Designing a minibinder against a GH114 TIM-barrel domain

The target is a glycoside hydrolase family GH114 TIM-barrel domain-containing protein from Sphingobacterium cellulitidis, possibly just one domain of it. The site combines a largely hydrophobic patch around Tyr93, Leu100 and Leu104 with strands carrying Val8, Leu39 and Val111 to Asp114.

Target sequence: MTATNYDVLIMDLYFTDGQSFNQEEVRQLKNKANGGKRLVISYMSIGEAEDYRSYWNPSWKQQKPTWLMEENPEWKGNYKVKYWDKEWQAIIYGNDKSYLKGILDSGYDGVYLDIIDAFNYFEDKQ

Starting binder, 80 residues: GKVTYNLKPKIVKLSNGEEIIAYPIESEEDKEAVLKKAIEKIIKKMKKKELKGLPLSGMLIDIKDSEDYENFEKLFRKRR

Predicted starting complex, target first:
């Protein structure tokens, strides 16, 4: 976590069982045990799609969208994406059903953007 | 009356030793639009490969009040 001992929580929007904290529960997480306030941040990958996330369509493994690339061998269930593709961008931040919308509606203080080095994958494929 | 904060990015070291960049964003009524624009800017930099030498991940932090700002300031306060 951070060097400030729980001043920031970075967490997934959904549990492994598909449930998530509601607005009230997220608000409660912002209170430290000692009575102080903390920042609660939700994880969101922009360079890989994750097959356990709410946006994942199981049919994609059989009929891959053009923006969905190879599974990351180091992280099973994680697939490289054409991060510039408008369909992928709509999934993560482009409309009322986007992952970002879900994060904000739950009351999180921000977003941890992961896999911003995804351009390296496409450079290596050249 | 909104308070205006002096918002500057800072390097944050995670408990696993990884360094990331934390970008404070002033809270606004349309914070989704502000975050979308910030993400779009990052994606443009990825396409132009302008992120060479920067951390592999970043945080966008919505600063809604003085307590959020104080918590943000408690992260690493200098950039390297």
């Amino acid at each position: 976590m951070t060097a400030t001992n729980y001043d920031v929580l970075i967490m997934d929007l959904y549990f492994t069982d598909g449930q998530s904290f509601n607005q009230e529960e997220v608000r409660q997480l912002k209170n430290k045990a000692n009575g102080g306030k903390r920042l609660v941040i939700s994880y969101m990958s922009i360079g890989e799609a994750e097959d356990y996330r709410s946006y994942w369509n199981p049919s994609w493994k059989q009929q891959k969208p053009t923006w969905l690339m190879e599974e990351n061998p180091e992280w099973k269930g994680n697939y490289k994406v054409k991060y510039w593709d408008k369909e992928w961008q709509a999934i993560i931040y482009g409309n009322d059903k986007s992952y970002l919308k879900g994060i904000l509606d739950s009351g999180y203080d921000g977003v941890y953007l992961d896999i911003i080095d995804a351009f390296n994958y496409f450079e290596d494929k050249q | 009356g909104k308070v205006t904060y002096n918002l500057k990015p800072k390097i944050v070291k995670l408990s696993n030793g990884e360094e990331i960049i934390a970008y404070p964003i002033e809270s606004e009524e349309d914070k989704e639009a502000v975050l979308k624009k910030a993400i779009e800017k990052i994606i443009k930099k990825m396409k132009k490969k302008e992120l060479k030498g920067l951390p592999l991940s970043g945080m966008l932090i919505d600063i809604k009040d003085s307590e959020d700002y104080e918590n943000f300031e408690k992260l690493f306060r200098k950039r390297r």

All structures and outcomes here come from computation, not from experiment. Each round makes replacements in the parent, the best binder so far, which changes only when a variant beats it.

Scoring of Ile43Phe + Met46Tyr + Phe76Met places it far below the parent in predicted binding. No reliable pose emerges. In the parent's helix, Ile43 rests on target Gln89 and Tyr93, and Met46 on target Ile46, Tyr83, Ile116 and Phe119, so aromatic rings may crowd these spots.

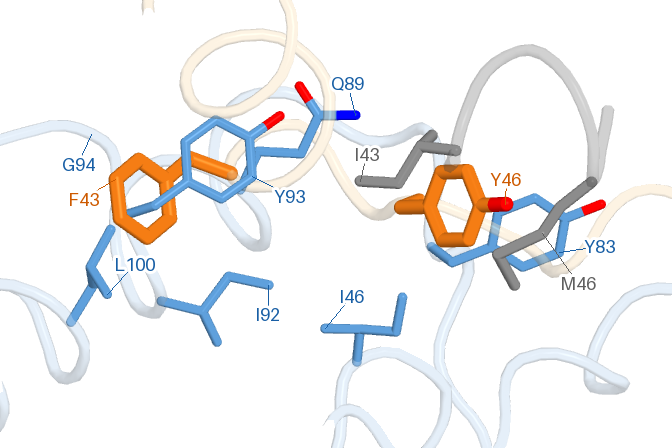
Met46Tyr and Ile43Phe overlaid on the parent's pose near target Ile46, Tyr83 and Tyr93, with old side chains gray, new ones orange and target residues blue. The close-ups each come from a single predicted structure, whose polar contacts are dashed; the description keeps to bonds found in a majority of the models.

The effect of Glu18Gln + Met46Lys + Glu67Asp on predicted binding is detrimental. Again the pose is uncertain. Putting a charge into the greasy surroundings of binder Met46 is a plausible cause, though not an isolated one.

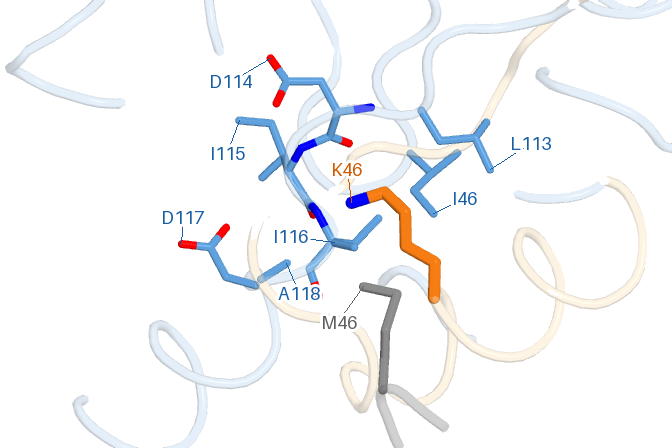
Met46Lys overlaid on the parent's pose near target Ile46 and Ile116.

Carrying Leu56Val + Ile63His + Phe72Ile, the binder forms a stronger modelled interaction than the parent does. In its fourth strand, Phe72 only grazed target Leu39, whereas Ile72 packs against target Val8 and Ile10, perhaps because a branched aliphatic chain suits that surface. His63 gains a backbone hydrogen bond to target Asp109, while Val56 loses its predecessor's contacts. All three carry into the new parent.

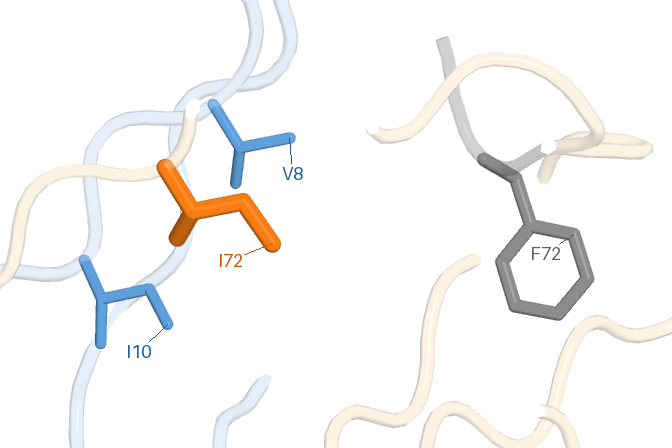
Phe72Ile beside target Val8 and Ile10, with the old binder overlaid on the new pose.

Consider Met46Gly + Lys64Tyr + Glu73Met. Predicted affinity is lowered relative to the parent. Gly46 gives up nearly all of methionine's packing, and the binder docks differently: Met73 leaves the target's first strand for Phe21 and Leu29, while Tyr64 finds target Met11 and Phe15. These new contacts apparently fail to compensate.

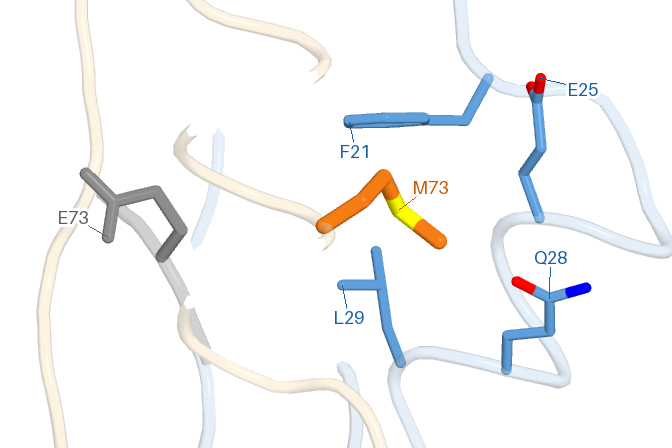
Glu73Met near target Phe21, Glu25 and Leu29, with the old binder overlaid on the new pose.

Met59Lys + Ile61Ala + Asn71Gln ranks far below the parent in modelled binding. No dependable pose remains. The original residues all make backbone hydrogen bonds to the target, Met59 to Leu113, Ile61 to Val111 and Asn71 to Asp7 and Val8, so strand pairing may be disturbed.

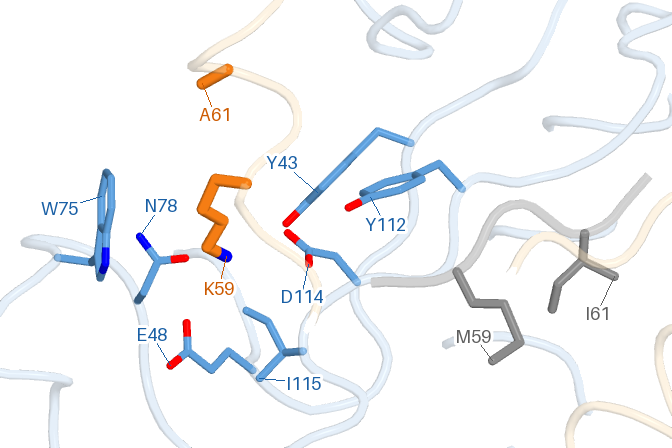
Met59Lys and Ile61Ala overlaid on the parent's pose near target Tyr43, Tyr112 and Asp114.

The predicted effect of Gly58Leu + Glu73Ile + Phe76Leu is strongly favorable. Gly58 merely brushed the target; Leu58 packs against target Leu113 and Ile116 and pairs with the Leu113 backbone. Ile73 loses glutamate's hydrogen bond to target Tyr6 but keeps its packing on Tyr6 and Leu9 and backbone bonds to Val8 and Ile10. Leu76 sheds phenylalanine's contacts. Better hydrophobic burial probably helps, though credit cannot be divided. This becomes the parent.

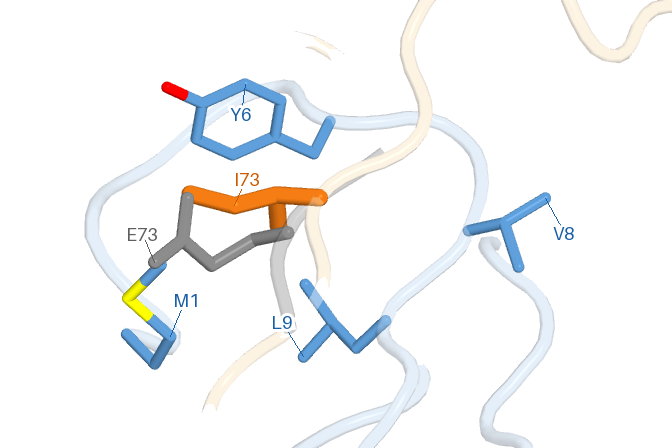
Glu73Ile beside target Tyr6, Val8 and Leu9.

With Lys2Glu + Val56Pro + Asn71Ile, the modelled interaction is weaker than the parent's. Binder position 2 stays off the interface, and Pro56 keeps the contacts that Val56 now makes. Ile71, however, only packs on target Val8, losing asparagine's backbone bonds to Asp7 and Val8, which may explain the drop.

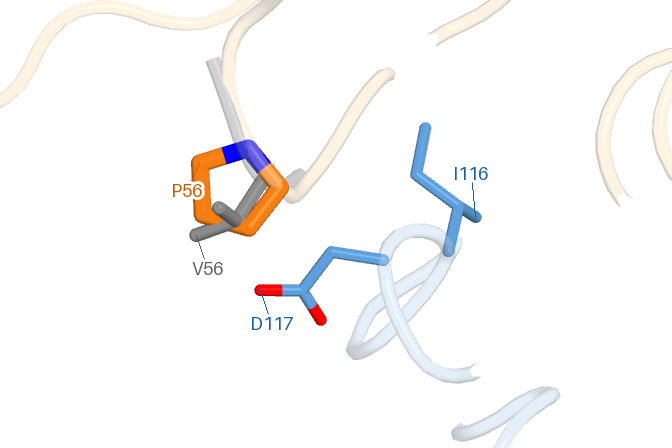
Val56Pro beside target Ile116 and Asp117.

Take Ile20Met + Leu75Met + Arg79Val. Predicted affinity falls sharply. All three positions lose their hold: Ile20 packed on target Tyr112, Leu75 paired with target Ile10, and Arg79 formed a salt bridge with target Glu50. Binder Asn71 and Ile72 also lose contacts, suggesting the fourth strand loosens.

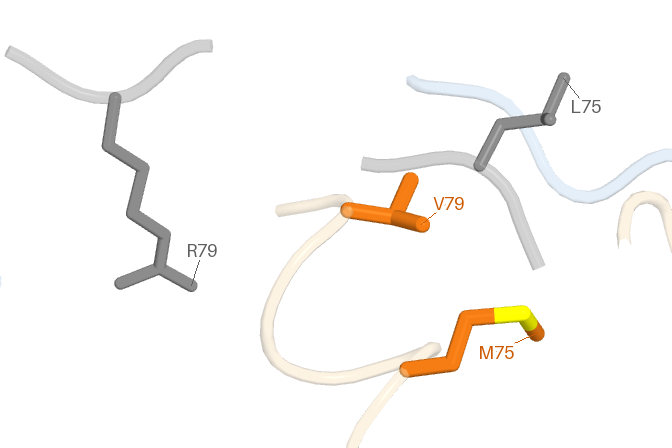
Arg79Val and Leu75Met, with the old binder overlaid on the new pose and no target residue close enough to draw.

Scoring puts Pro55Ile + Ile72Tyr + Arg77Met far below the parent in predicted binding. The model finds no convincing pose. Binder Pro55 and Arg77 hardly touched the target, so suspicion falls on Tyr72, an aromatic like the original phenylalanine, which may fit target Val8 and Ile10 poorly.

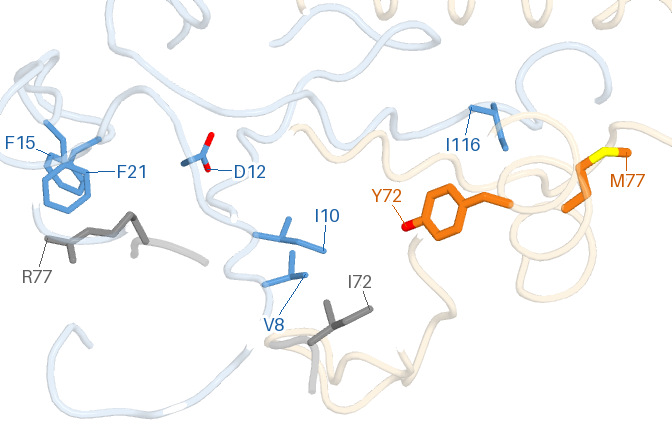
Ile72Tyr and Arg77Met overlaid on the parent's pose near target Val8, Ile10 and Phe21.

The computed effect of Asp62Phe + Asn71Lys + Ile73Met on binding is severely detrimental. The pose shifts, and although Phe62 gains a backbone bond to target Asp109, Lys71 and Met73 both let go of the target's first strand. Long, flexible side chains may support that pairing less well.

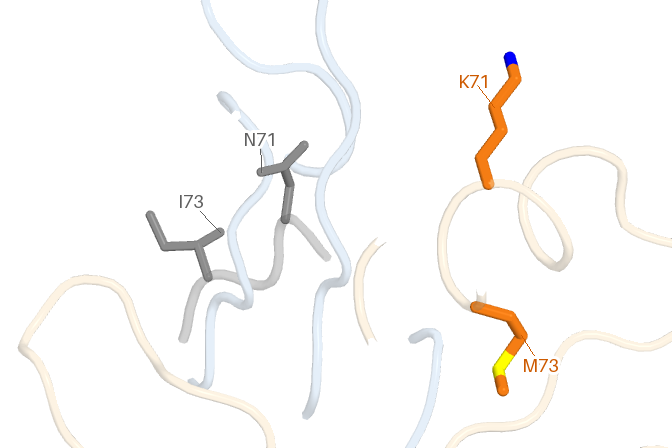
Ile73Met and Asn71Lys, with the old binder overlaid on the new pose and no target residue close enough to draw.

Carrying Ile43Tyr + Leu75Phe + Arg80Val, the binder has a much weaker predicted interaction than the parent. Tyr43 adds hydrogen bonds to target Trp88 and the Ile46 backbone, while position 80 stays unengaged. But the pose shifts, and Phe75 trades backbone pairing with target Ile10 for packing on Asp7 and Val8. The local gains seem to be outweighed by a displaced strand.

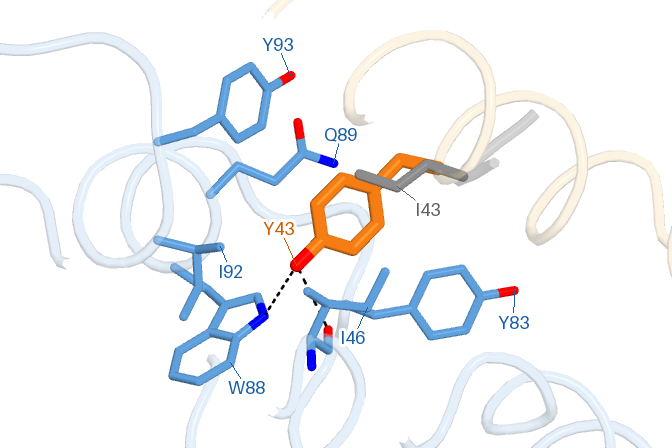
Ile43Tyr among target Ile46, Tyr83, Trp88 and Tyr93.

Consider Lys52Gln + Leu58Val + Asp68Leu. Expected affinity is greatly lowered. Gln52 loses the salt bridge to target Glu123, Val58 no longer packs on target Leu113, and position 68 remains marginal. The pose shifts; valine may be too short to span target Leu113 and Ile116.

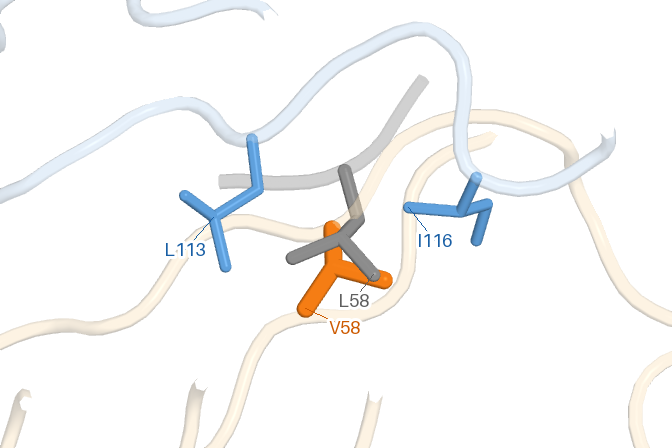
Leu58Val beside target Leu113 and Ile116.

Met59His + Ile61Ala + Lys74Arg lands below the parent in modelled binding. His59 swaps target Tyr112 for Leu39, which the shortened Ala61 now scarcely reaches. Arg74 loses most of lysine's packing on target Ile10 and Tyr112. Thinner hydrophobic coverage is a likely cost.

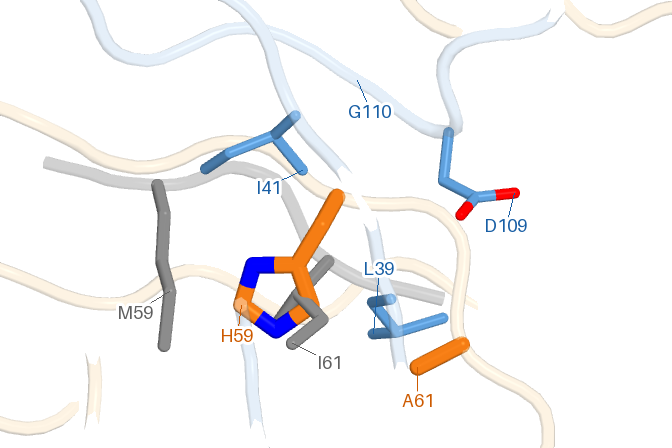
Met59His and Ile61Ala near target Leu39 and Ile41, with the old binder overlaid on the new pose.

The predicted effect of Pro55Gln + Leu58Ile + Arg80Ile is strongly unfavorable. Gln55 gains a hydrogen bond to target Tyr112 and Ile80 touches nothing steadily. Ile58 pairs with target Val111 instead of Leu113 and loses Ile116, while fourth-strand bonds break. This suggests a slipped register, and that leucine's shape matters.

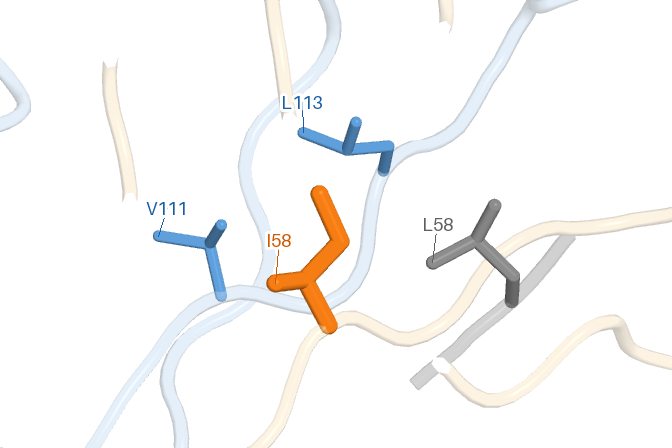
Leu58Ile near target Val111 and Leu113, with the old binder overlaid on the new pose.

With Glu32Met + Glu40Val + Leu60Tyr, the modelled interaction is far weaker than the parent's. Met32 extends its packing from target Leu104 to Tyr93, Leu100 and Lys101, and Val40 stays on Tyr93. Tyr60, though, leaves target Val111 and Leu113 to pair with Asp109, possibly because its ring cannot fit where leucine did.

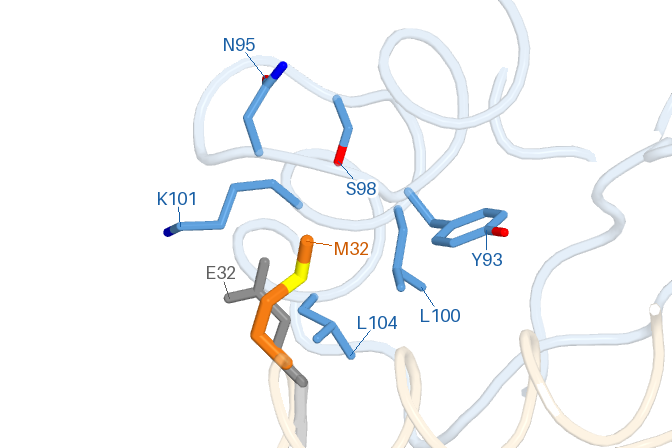
Glu32Met among target Tyr93, Leu100, Lys101 and Leu104.

Take Glu18Met + Ile61Leu + Arg77Asp. Predicted affinity drops steeply. Met18 cannot make glutamate's hydrogen bond to target Tyr112, Leu61 loses target Leu39, and Asp77 loses a faint contact. Binder Lys74 also comes off target Ile10 and Tyr112, so several losses probably add up.

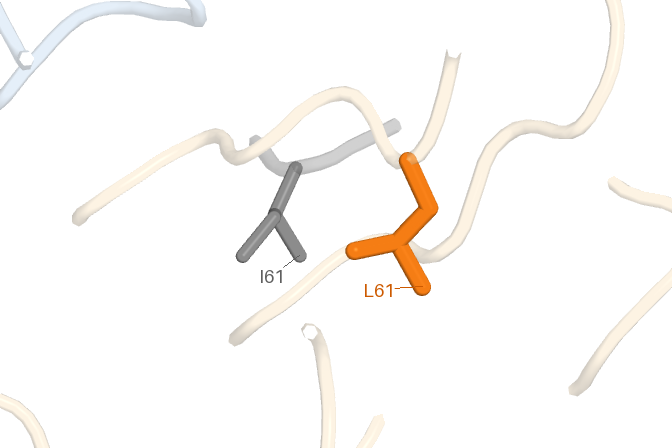
Ile61Leu, with the old binder overlaid on the new pose and no target residue close enough to draw.

Scoring places Glu32Arg + Ile42Glu + Lys49Glu far below the parent in predicted binding. No pose is trustworthy. Glu42 puts a charge where isoleucine packed on target Leu113, Glu49 turns a salt bridge with target Glu123 into likely repulsion, and Arg32 would sit near target Lys101. Any of these could contribute.

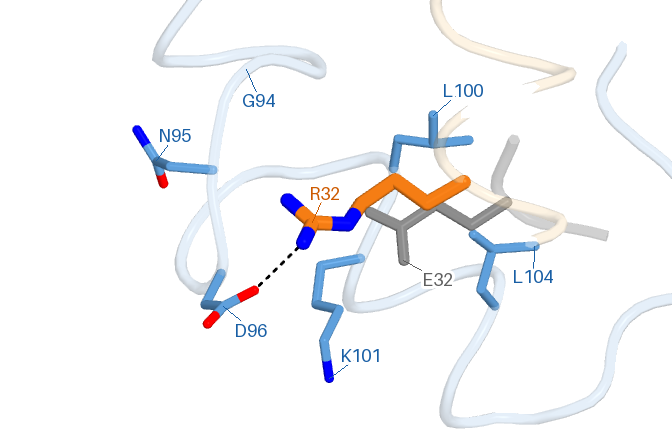
Glu32Arg near target Leu100, Lys101 and Leu104.

The best design therefore carries Leu56Val + Gly58Leu + Ile63His + Phe72Ile + Glu73Ile + Phe76Leu. It has a confidently modelled interface and is predicted to bind far better than the start.

Final binder: GKVTYNLKPKIVKLSNGEEIIAYPIESEEDKEAVLKKAIEKIIKKMKKKELKGLPVSLMLIDHKDSEDYENIIKLLRKRR

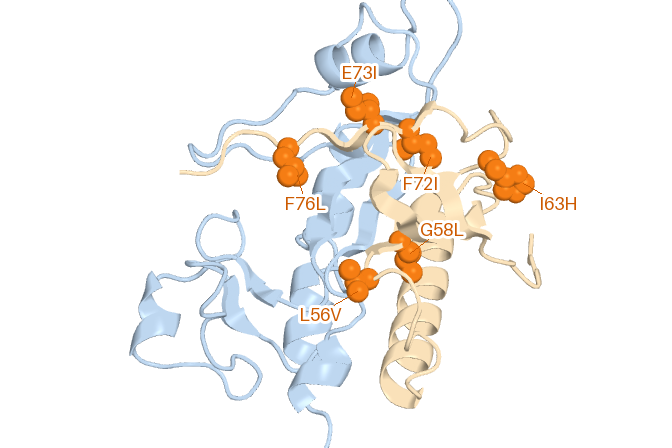
The final complex, with the target pale blue, the binder pale orange and side chains that differ from the start as orange spheres.

The predictions favor a binder that pairs with two target strands, although grouped replacements leave each individual preference an inference. Binder Leu58 and Leu60 follow target Val111 to Ile116, with Ile61 covering target Leu39. Binder Asn71, Ile72, Ile73 and Leu75 follow target Tyr6 to Ile10. In the helix, medium-sized hydrophobic side chains at Ile42, Ile43 and Met46 meet target Leu113, Tyr93 and Tyr83 respectively. At the rim, binder Lys49 and Lys52 complement target Glu123, Arg79 complements Glu50, and Glu18 hydrogen bonds to Tyr112. The models argue against aromatics at binder positions 43, 46, 60, 72 and 75, charges at 42 or 46, and even conservative swaps at 58 or 61. Above all, they disfavor new contacts that come at the expense of strand pairing.